User: How does a nanobody grip a protein surface that mixes aromatic rings with charged and polar groups? The target is a bacterial ThiamineS protein, or possibly one domain of it.

Target sequence: MKIEVKLFANFREFLPPESNGYSVFLDVETGTTIGRVLEILKIPESIPMLTLVNGIHRKFQDTMQAGDVLSLFPPVAGG

Starting nanobody: QVKLEESGGGLVQAGGSLRLSCAASGSISIIYSVGWFRQAPGKEREFVADILWANSETYYADSVKGRFTIYRDNYKNTVYLQMNSLKPEDTAVYYCNADDKKGTEHYWGQGTQVTVSS

Structure prediction before any mutation:
Amino acid sequence: MKIEVKLFANFREFLPPESNGYSVFLDVETGTTIGRVLEILKIPESIPMLTLVNGIHRKFQDTMQAGDVLSLFPPVAGG
Amino acid sequence: QVKLEESGGGLVQAGGSLRLSCAASGSISIIYSVGWFRQAPGKEREFVADILWANSETYYADSVKGRFTIYRDNYKNTVYLQMNSLKPEDTAVYYCNADDKKGTEHYWGQGTQVTVSS
């Protein structure tokens, strides 16, 4: 299944070389979790982050669906 | 419904300086960040710099660190990119970009050409 991952601020350094500079499309297995996507992109879970799927805050153990957009933000004031 | 108006591009000699401006209007409250990408002919668009709207924290591509400074005018809702010590390799179309707080929308300006002659 195909998903889009958007990386903001300090997370931009984890974009793979084939990216458009702000997001990447991944082909992943059905049932793939947000945590597994972080592993694929080599993003340490220890980095403070907000994880949003289609604009909704989600947890690392939550599963992705085909066509989902995962966004990673650093936690900032109010955020 | 964020609108971005860019200005400040042009022709400059190597070692020179330019300042790009990006004025944001419309639904300003939804903005997470405003920044700049650039695209040279035959190359992919690349990140240059951005500034977070809430706290003014800044991030730069390695290729521009120490030469470019991004900053915001809180009074005018305008973001500037001060480009110093310009090199021919900086020649590109520079695009202003705004990202929303939910990560679902990207807003782009029309682009402004920067040409650095040797």

Advisor: It has to cover the rings without leaving polar groups buried and unpaired. All structures and binding effects here are computed predictions, not experimental findings. Numbering runs sequentially along each chain, without an antibody scheme.

At the start, the binder's CDR3 lies across target Lys6, Phe8 and Tyr22, while binder Asp50 and Asp99 form salt bridges with target Arg12. Each design is compared with the incumbent, the best so far.

User: What happens with binder Tyr59 to Leu in CDR2, plus Asp99 to Leu in CDR3?

Advisor: Predicted binding is reduced, so the starting design stays. Tyr59 rests against target Ala9 and Asn10, and Asp99 meets Phe8 and Arg12. The leucines remove a ring and a charge, but with no reliable pose, neither edit can be singled out.

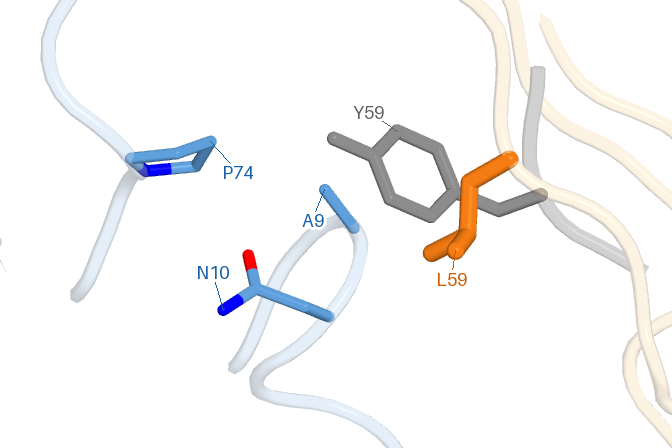
Binder Tyr59 to Leu near target Ala9, Asn10 and Pro74, with the old side chain gray, the new one orange and target residues blue. These views use one predicted model apiece and draw its polar contacts as dashes; the text counts only contacts that most of the models share.

User: And Asp99 to Asn with His106 to Gln, both in CDR3?

Advisor: This design ranks higher and becomes the incumbent. Asn99 gives up the Arg12 salt bridge and lies against target Phe8 and Tyr22. Gln106 only grazes target Lys6 and Tyr22, losing histidine's hydrogen bond to Lys6 and its contact with Phe8. Binder Asp50 switches from Arg12 to a hydrogen bond with Tyr22, while framework Phe37 loses contact with Arg12 and Trp108 with Tyr22. A neutral residue may suit the aromatic patch better, though this pair cannot separate the edits.

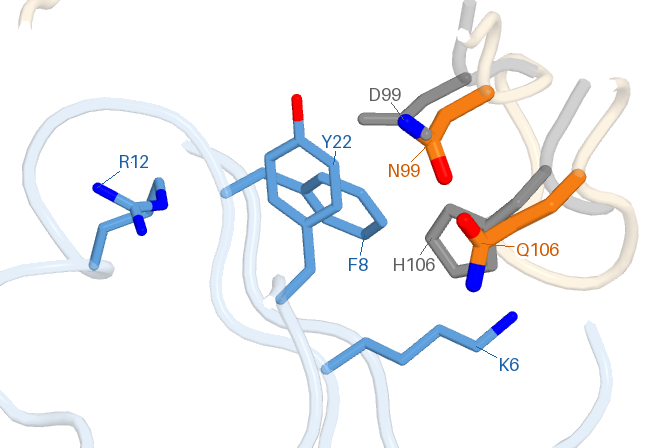
Binder Asp99 to Asn and His106 to Gln, with target Lys6, Phe8, Arg12 and Tyr22.

User: What about the binder's Leu52 to Val, in CDR2?

Advisor: The modelled interaction gets much stronger, and Val52 is carried forward. Leucine sits against target Ala9, which valine hardly reaches. A shorter side chain might let its neighbors settle, but the contacts do not explain the gain.

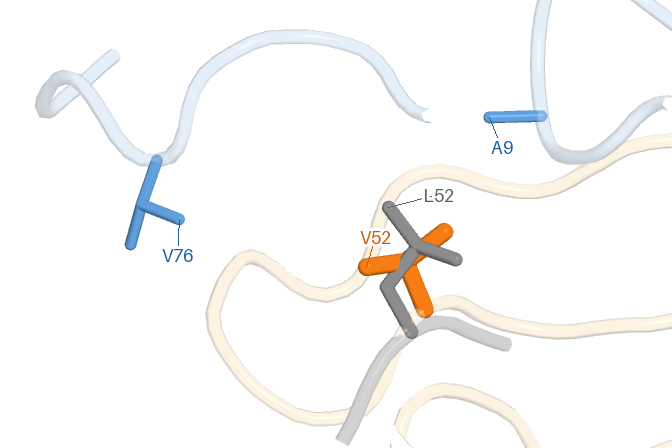
Binder Leu52 to Val, with target Ala9 and Val76.

User: Nearby in CDR2, what does Asp50 to Ser do?

Advisor: It is predicted to be very harmful, and Asp50 stays. The aspartate touches and hydrogen-bonds to target Tyr22, whereas the variant has no dependable pose. Serine is probably too short to replace a carboxylate as the tyrosine's partner.

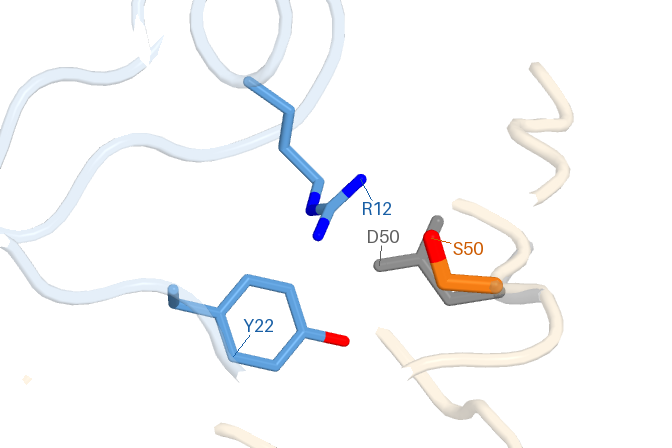
Binder Asp50 to Ser, laid onto the incumbent's pose, with target Arg12 and Tyr22.

User: How does binder Asn99 to Tyr fare?

Advisor: It ranks far lower and is dropped. Asn99 fits against target Phe8 and Tyr22. Another ring could in principle stack there, but no convincing complex emerges, suggesting too little room.

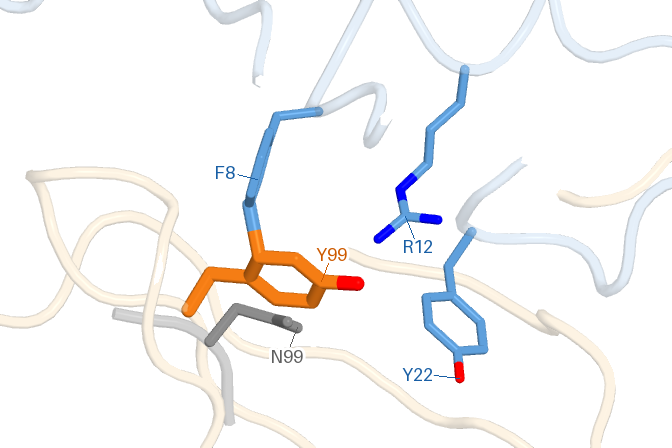
Binder Asn99 to Tyr, with target Phe8, Arg12 and Tyr22.

User: And binder Tyr59 to Phe?

Advisor: The edit is predicted to weaken binding, so tyrosine remains. Both rings lie against target Ala9 and Asn10, but the incumbent's tyrosine also hydrogen-bonds to the Asn10 backbone. Losing that bond along with the hydroxyl is the likely cost.

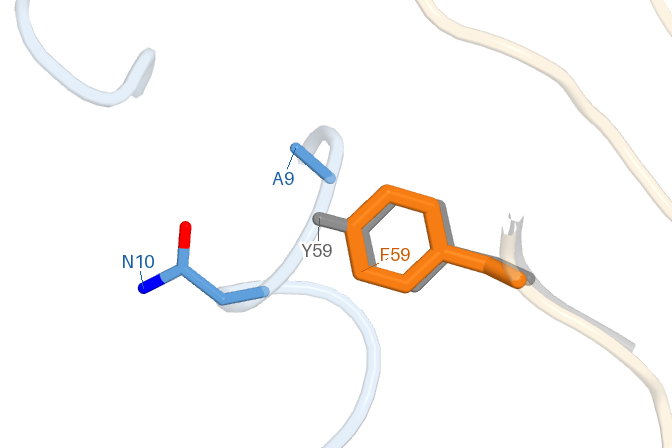
Binder Tyr59 to Phe, with target Ala9 and Asn10.

User: What about the same exchange in CDR1, Tyr32 to Phe?

Advisor: Predicted binding is improved, and Phe32 joins the incumbent. Tyr32 contacts target Phe8 and Phe73; phenylalanine keeps these and adds Ala9, Pro74 and Val76. Those side chains are all nonpolar, so shedding the hydroxyl plausibly lets the ring nestle among them. Binder Asp50 loses its packing against Tyr22 but retains the hydrogen bond.

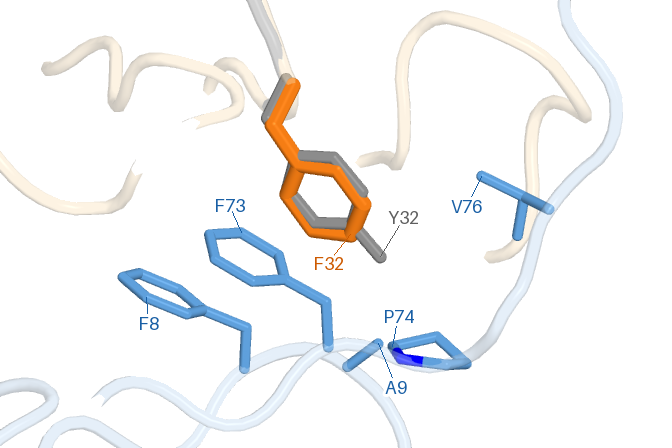
Binder Tyr32 to Phe, with target Phe8, Ala9, Phe73, Pro74 and Val76.

User: What if binder Asn99 goes back to Asp?

Advisor: The modelled interaction gets much weaker, so Asn99 stays. In the incumbent it contacts target Phe8 and both touches and hydrogen-bonds to Tyr22. Aspartate keeps the Phe8 contact and the bond but loses the Tyr22 packing. Binder Asp50 leaves Tyr22 for a salt bridge with Arg12, and new contacts from binder Phe47 to Gly21 and Gln106 to Tyr22 do not compensate. With the two side chains so alike in shape, charge is the probable culprit.

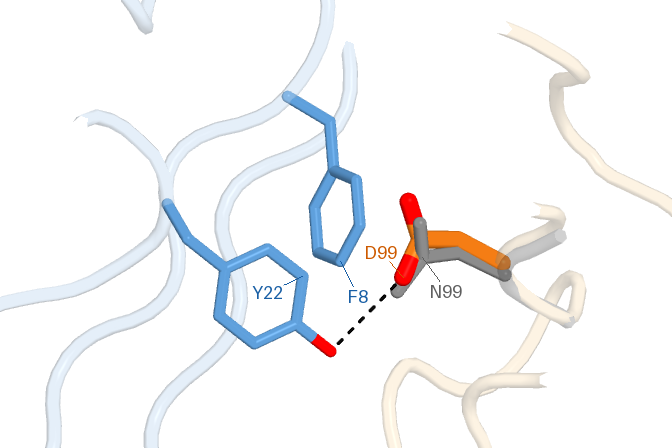
Binder Asn99 to Asp, with target Phe8 and Tyr22.

User: And Asn99 to Ile?

Advisor: Predicted binding is sharply reduced, with no trustworthy pose, and the incumbent holds. Isoleucine is neutral but branches near the backbone and cannot hydrogen-bond to target Tyr22. Removing charge alone seems insufficient.

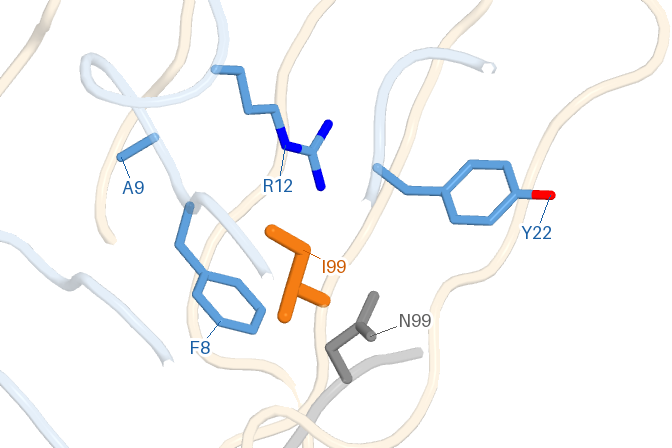
Binder Asn99 to Ile, with target Phe8, Ala9, Arg12 and Tyr22.

User: How about Phe32 to Asn in CDR1?

Advisor: This design ranks far lower, has no clear binding mode and is discarded. A small polar amide presumably cannot cover the nonpolar patch that Phe32 spans, from target Phe8 to Val76.

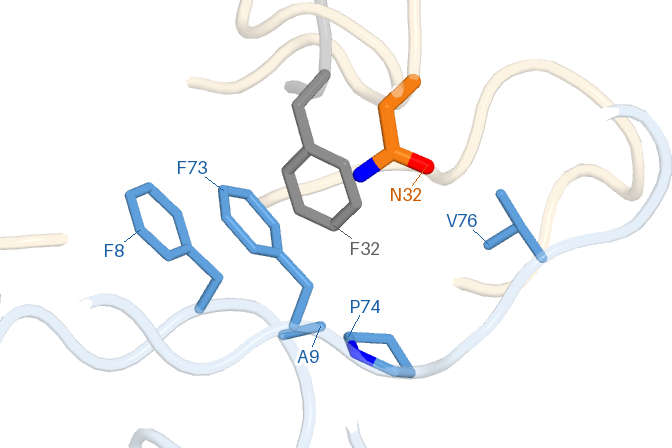
Binder Phe32 to Asn, with target Phe8, Ala9, Phe73, Pro74 and Val76.

User: What does Thr104 to Ser do in CDR3?

Advisor: It is predicted to be harmful, so Thr104 stays. Threonine brushes target Asn54 and Gly55, and serine only Gly55. The missing methyl may matter for contact or loop shape, though such light contacts offer little explanation.

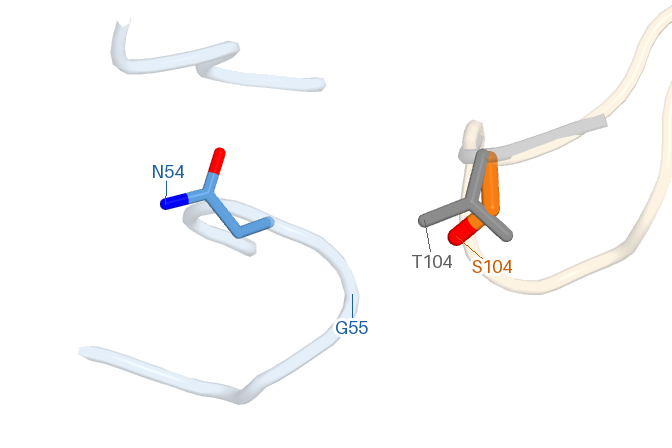
Binder Thr104 to Ser, with target Asn54 and Gly55.

User: And its neighbor, Gly103 to Tyr?

Advisor: Predicted binding is greatly reduced, and glycine is kept. The Gly103 backbone hydrogen-bonds to target Lys6, while the variant cannot be placed reliably. A side chain may crowd the target's strands or disfavor a bend that glycine permits.

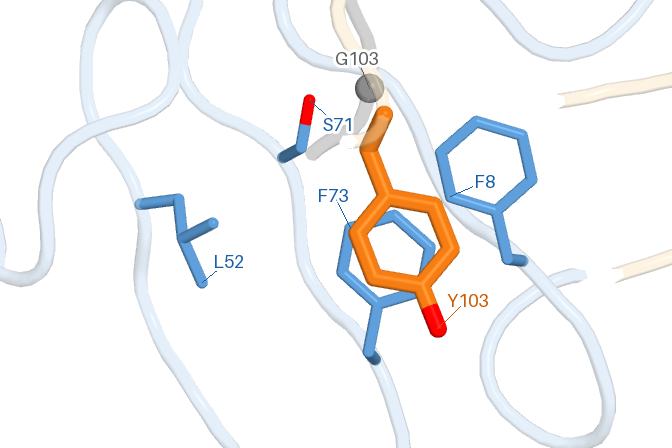
Binder Gly103 to Tyr, laid onto the incumbent's pose, with target Phe8, Leu52, Ser71 and Phe73.

User: What about Gly103 to Ser together with Asp100 to Tyr, also in CDR3?

Advisor: The pair ranks far lower and is set aside. Asp100 skims target Phe73 and Gly103 bonds to Lys6, but the variant has no credible pose. Even serine may be too large at 103, although Tyr100 could equally be responsible.

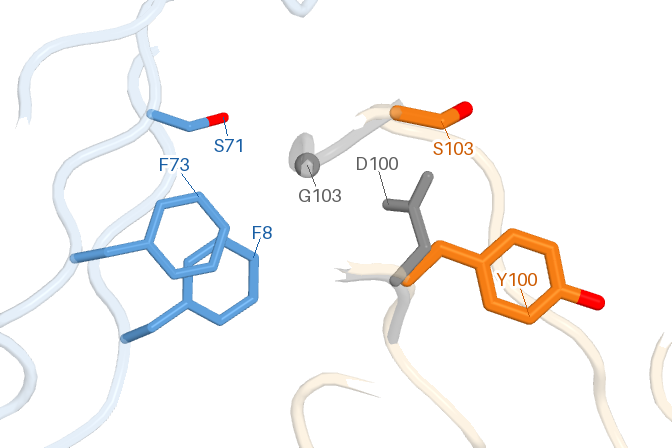
Binder Gly103 to Ser and Asp100 to Tyr, laid onto the incumbent's pose, with target Phe8, Ser71 and Phe73.

User: Suppose binder Phe32 returns to Tyr and Asn99 to Asp?

Advisor: The modelled interaction becomes far weaker, and neither edit is kept. Tyr32 holds target Phe8 and Phe73 but loses Ala9, Pro74 and Val76. Asp99 retains only Phe8, and binder Asp50 again trades Tyr22 for Arg12. Each edit is unfavorable in its separate comparison, so both probably contribute.

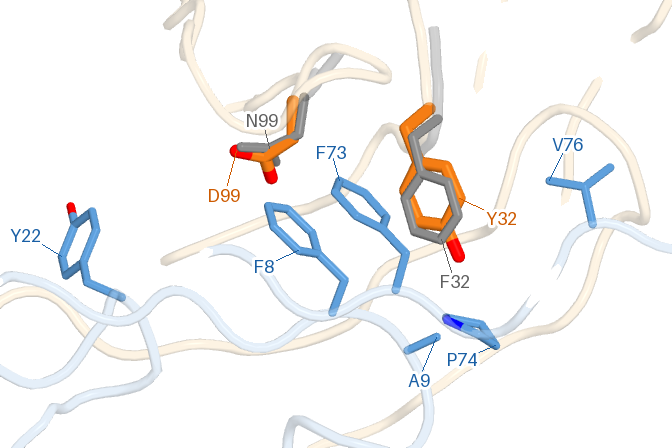
Binder Phe32 to Tyr and Asn99 to Asp, with target Phe8, Ala9, Tyr22, Phe73, Pro74 and Val76.

User: And Asp100 to Tyr with Lys101 to Tyr, in CDR3?

Advisor: Together they are predicted to weaken binding greatly, leaving the incumbent in place. Both original residues graze target Phe73, and Lys101 also grazes the target's Leu52. Rings might seem suited to those nonpolar neighbors, but the pose becomes uncertain and the cause stays unresolved.

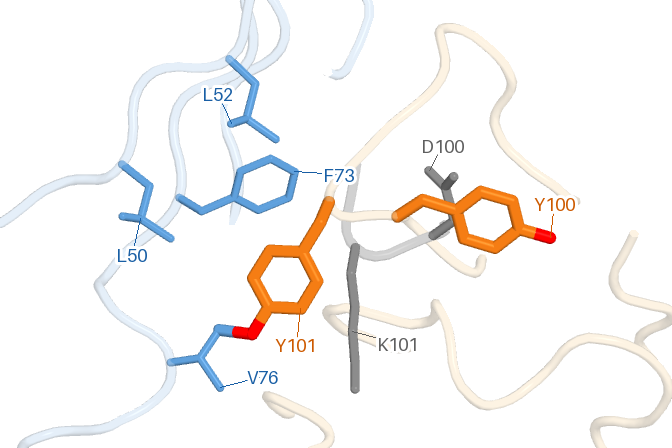
Binder Asp100 to Tyr and Lys101 to Tyr, with target Leu50, Leu52, Phe73 and Val76.

User: What about binder Asn99 to Leu?

Advisor: It ranks far lower, without a dependable pose, so Asn99 remains. Leucine roughly matches asparagine's shape but cannot hydrogen-bond to target Tyr22. Alongside the other replacements, this suggests the position needs a compact side chain that is polar yet uncharged.

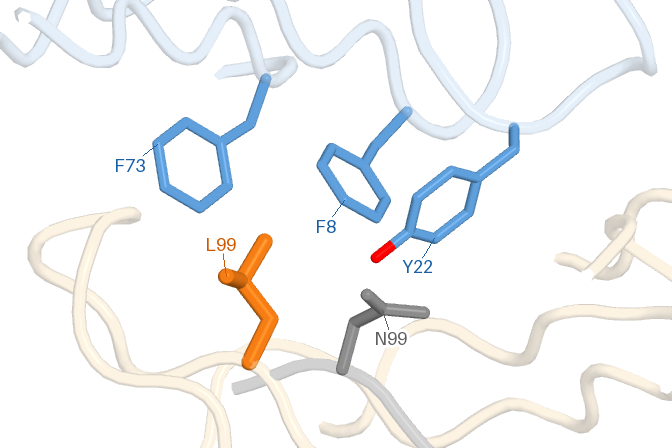
Binder Asn99 to Leu, with target Phe8, Tyr22 and Phe73.

User: How does Ser33 to Trp in CDR1 fare with Tyr59 to Trp?

Advisor: The combination is predicted to be very harmful and is dropped. Ser33 lightly touches target Tyr22, while Tyr59 lies along Ala9, Asn10 and Arg12 and bonds to the Asn10 backbone. No reliable pose remains; added bulk at either position, or the lost hydroxyl at 59, could be why.

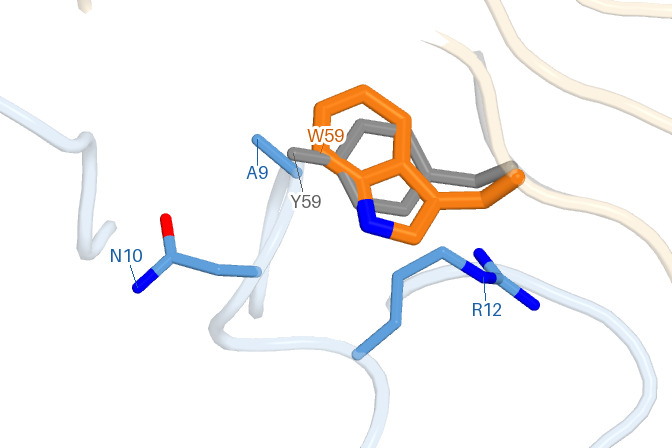
Binder Tyr59 to Trp, laid onto the incumbent's pose, with target Ala9, Asn10 and Arg12.

User: And Asp50 to Ser with Asn55 to Ile, both in CDR2?

Advisor: Predicted binding is much reduced, and the incumbent stands. Asp50 bonds to target Tyr22 and Asn55 just reaches Val76, but the variant has no convincing pose. Ser50 alone already carries a large predicted penalty, so little can be concluded about Ile55.

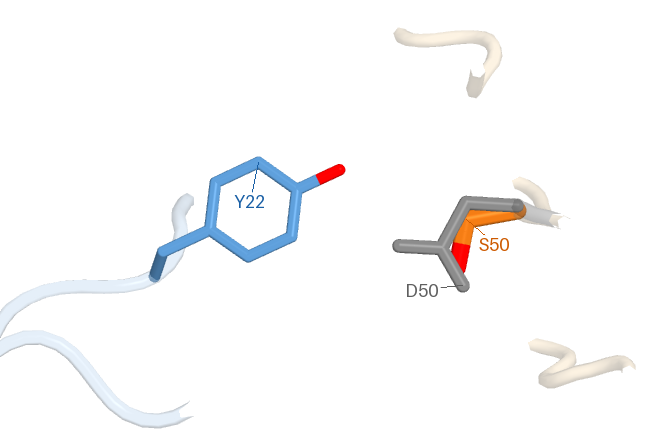
Binder Asp50 to Ser, laid onto the incumbent's pose, with target Tyr22.

User: Which design is best overall?

Advisor: The one carrying Tyr32 to Phe, Leu52 to Val, Asp99 to Asn and His106 to Gln. It ranks far higher than the start, with a confidently predicted interface.

Final sequence: QVKLEESGGGLVQAGGSLRLSCAASGSISIIFSVGWFRQAPGKEREFVADIVWANSETYYADSVKGRFTIYRDNYKNTVYLQMNSLKPEDTAVYYCNANDKKGTEQYWGQGTQVTVSS

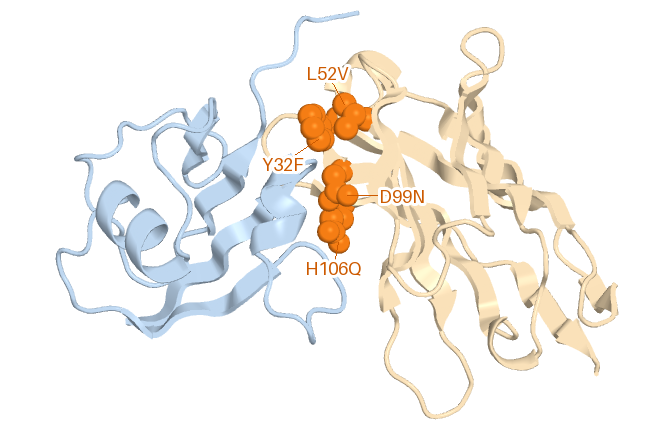
The whole final complex, with the target pale blue, the binder pale orange and side chains that differ from the start as orange spheres.

User: So what does this target want from a binder?

Advisor: The predictions favor a nonpolar ring, binder Phe32, against target Phe8, Ala9, Phe73, Pro74 and Val76. For target Tyr22, they favor hydrogen bonds from a carboxylate at binder position 50 and a neutral amide at 99. Binder Tyr59 does best with its hydroxyl, which reaches the Asn10 backbone, and Gly103 supplies a backbone bond to Lys6. Valine is preferred to leucine at binder position 52, and threonine to serine at 104.

The framework completes the modelled interface, with Phe37 against target Gly21 and Tyr22, Phe47 against Arg12, and Glu44 bonded to Asn20, though no edit tests these.

The predictions argue against polar groups at binder position 32, serine at 50, charge or hydrophobic replacements at 99, and the tyrosine substitutions tried across CDR3. They also caution against chasing salt bridges with target Arg12, since the higher-ranking arrangement pairs Asp50 with Tyr22 instead.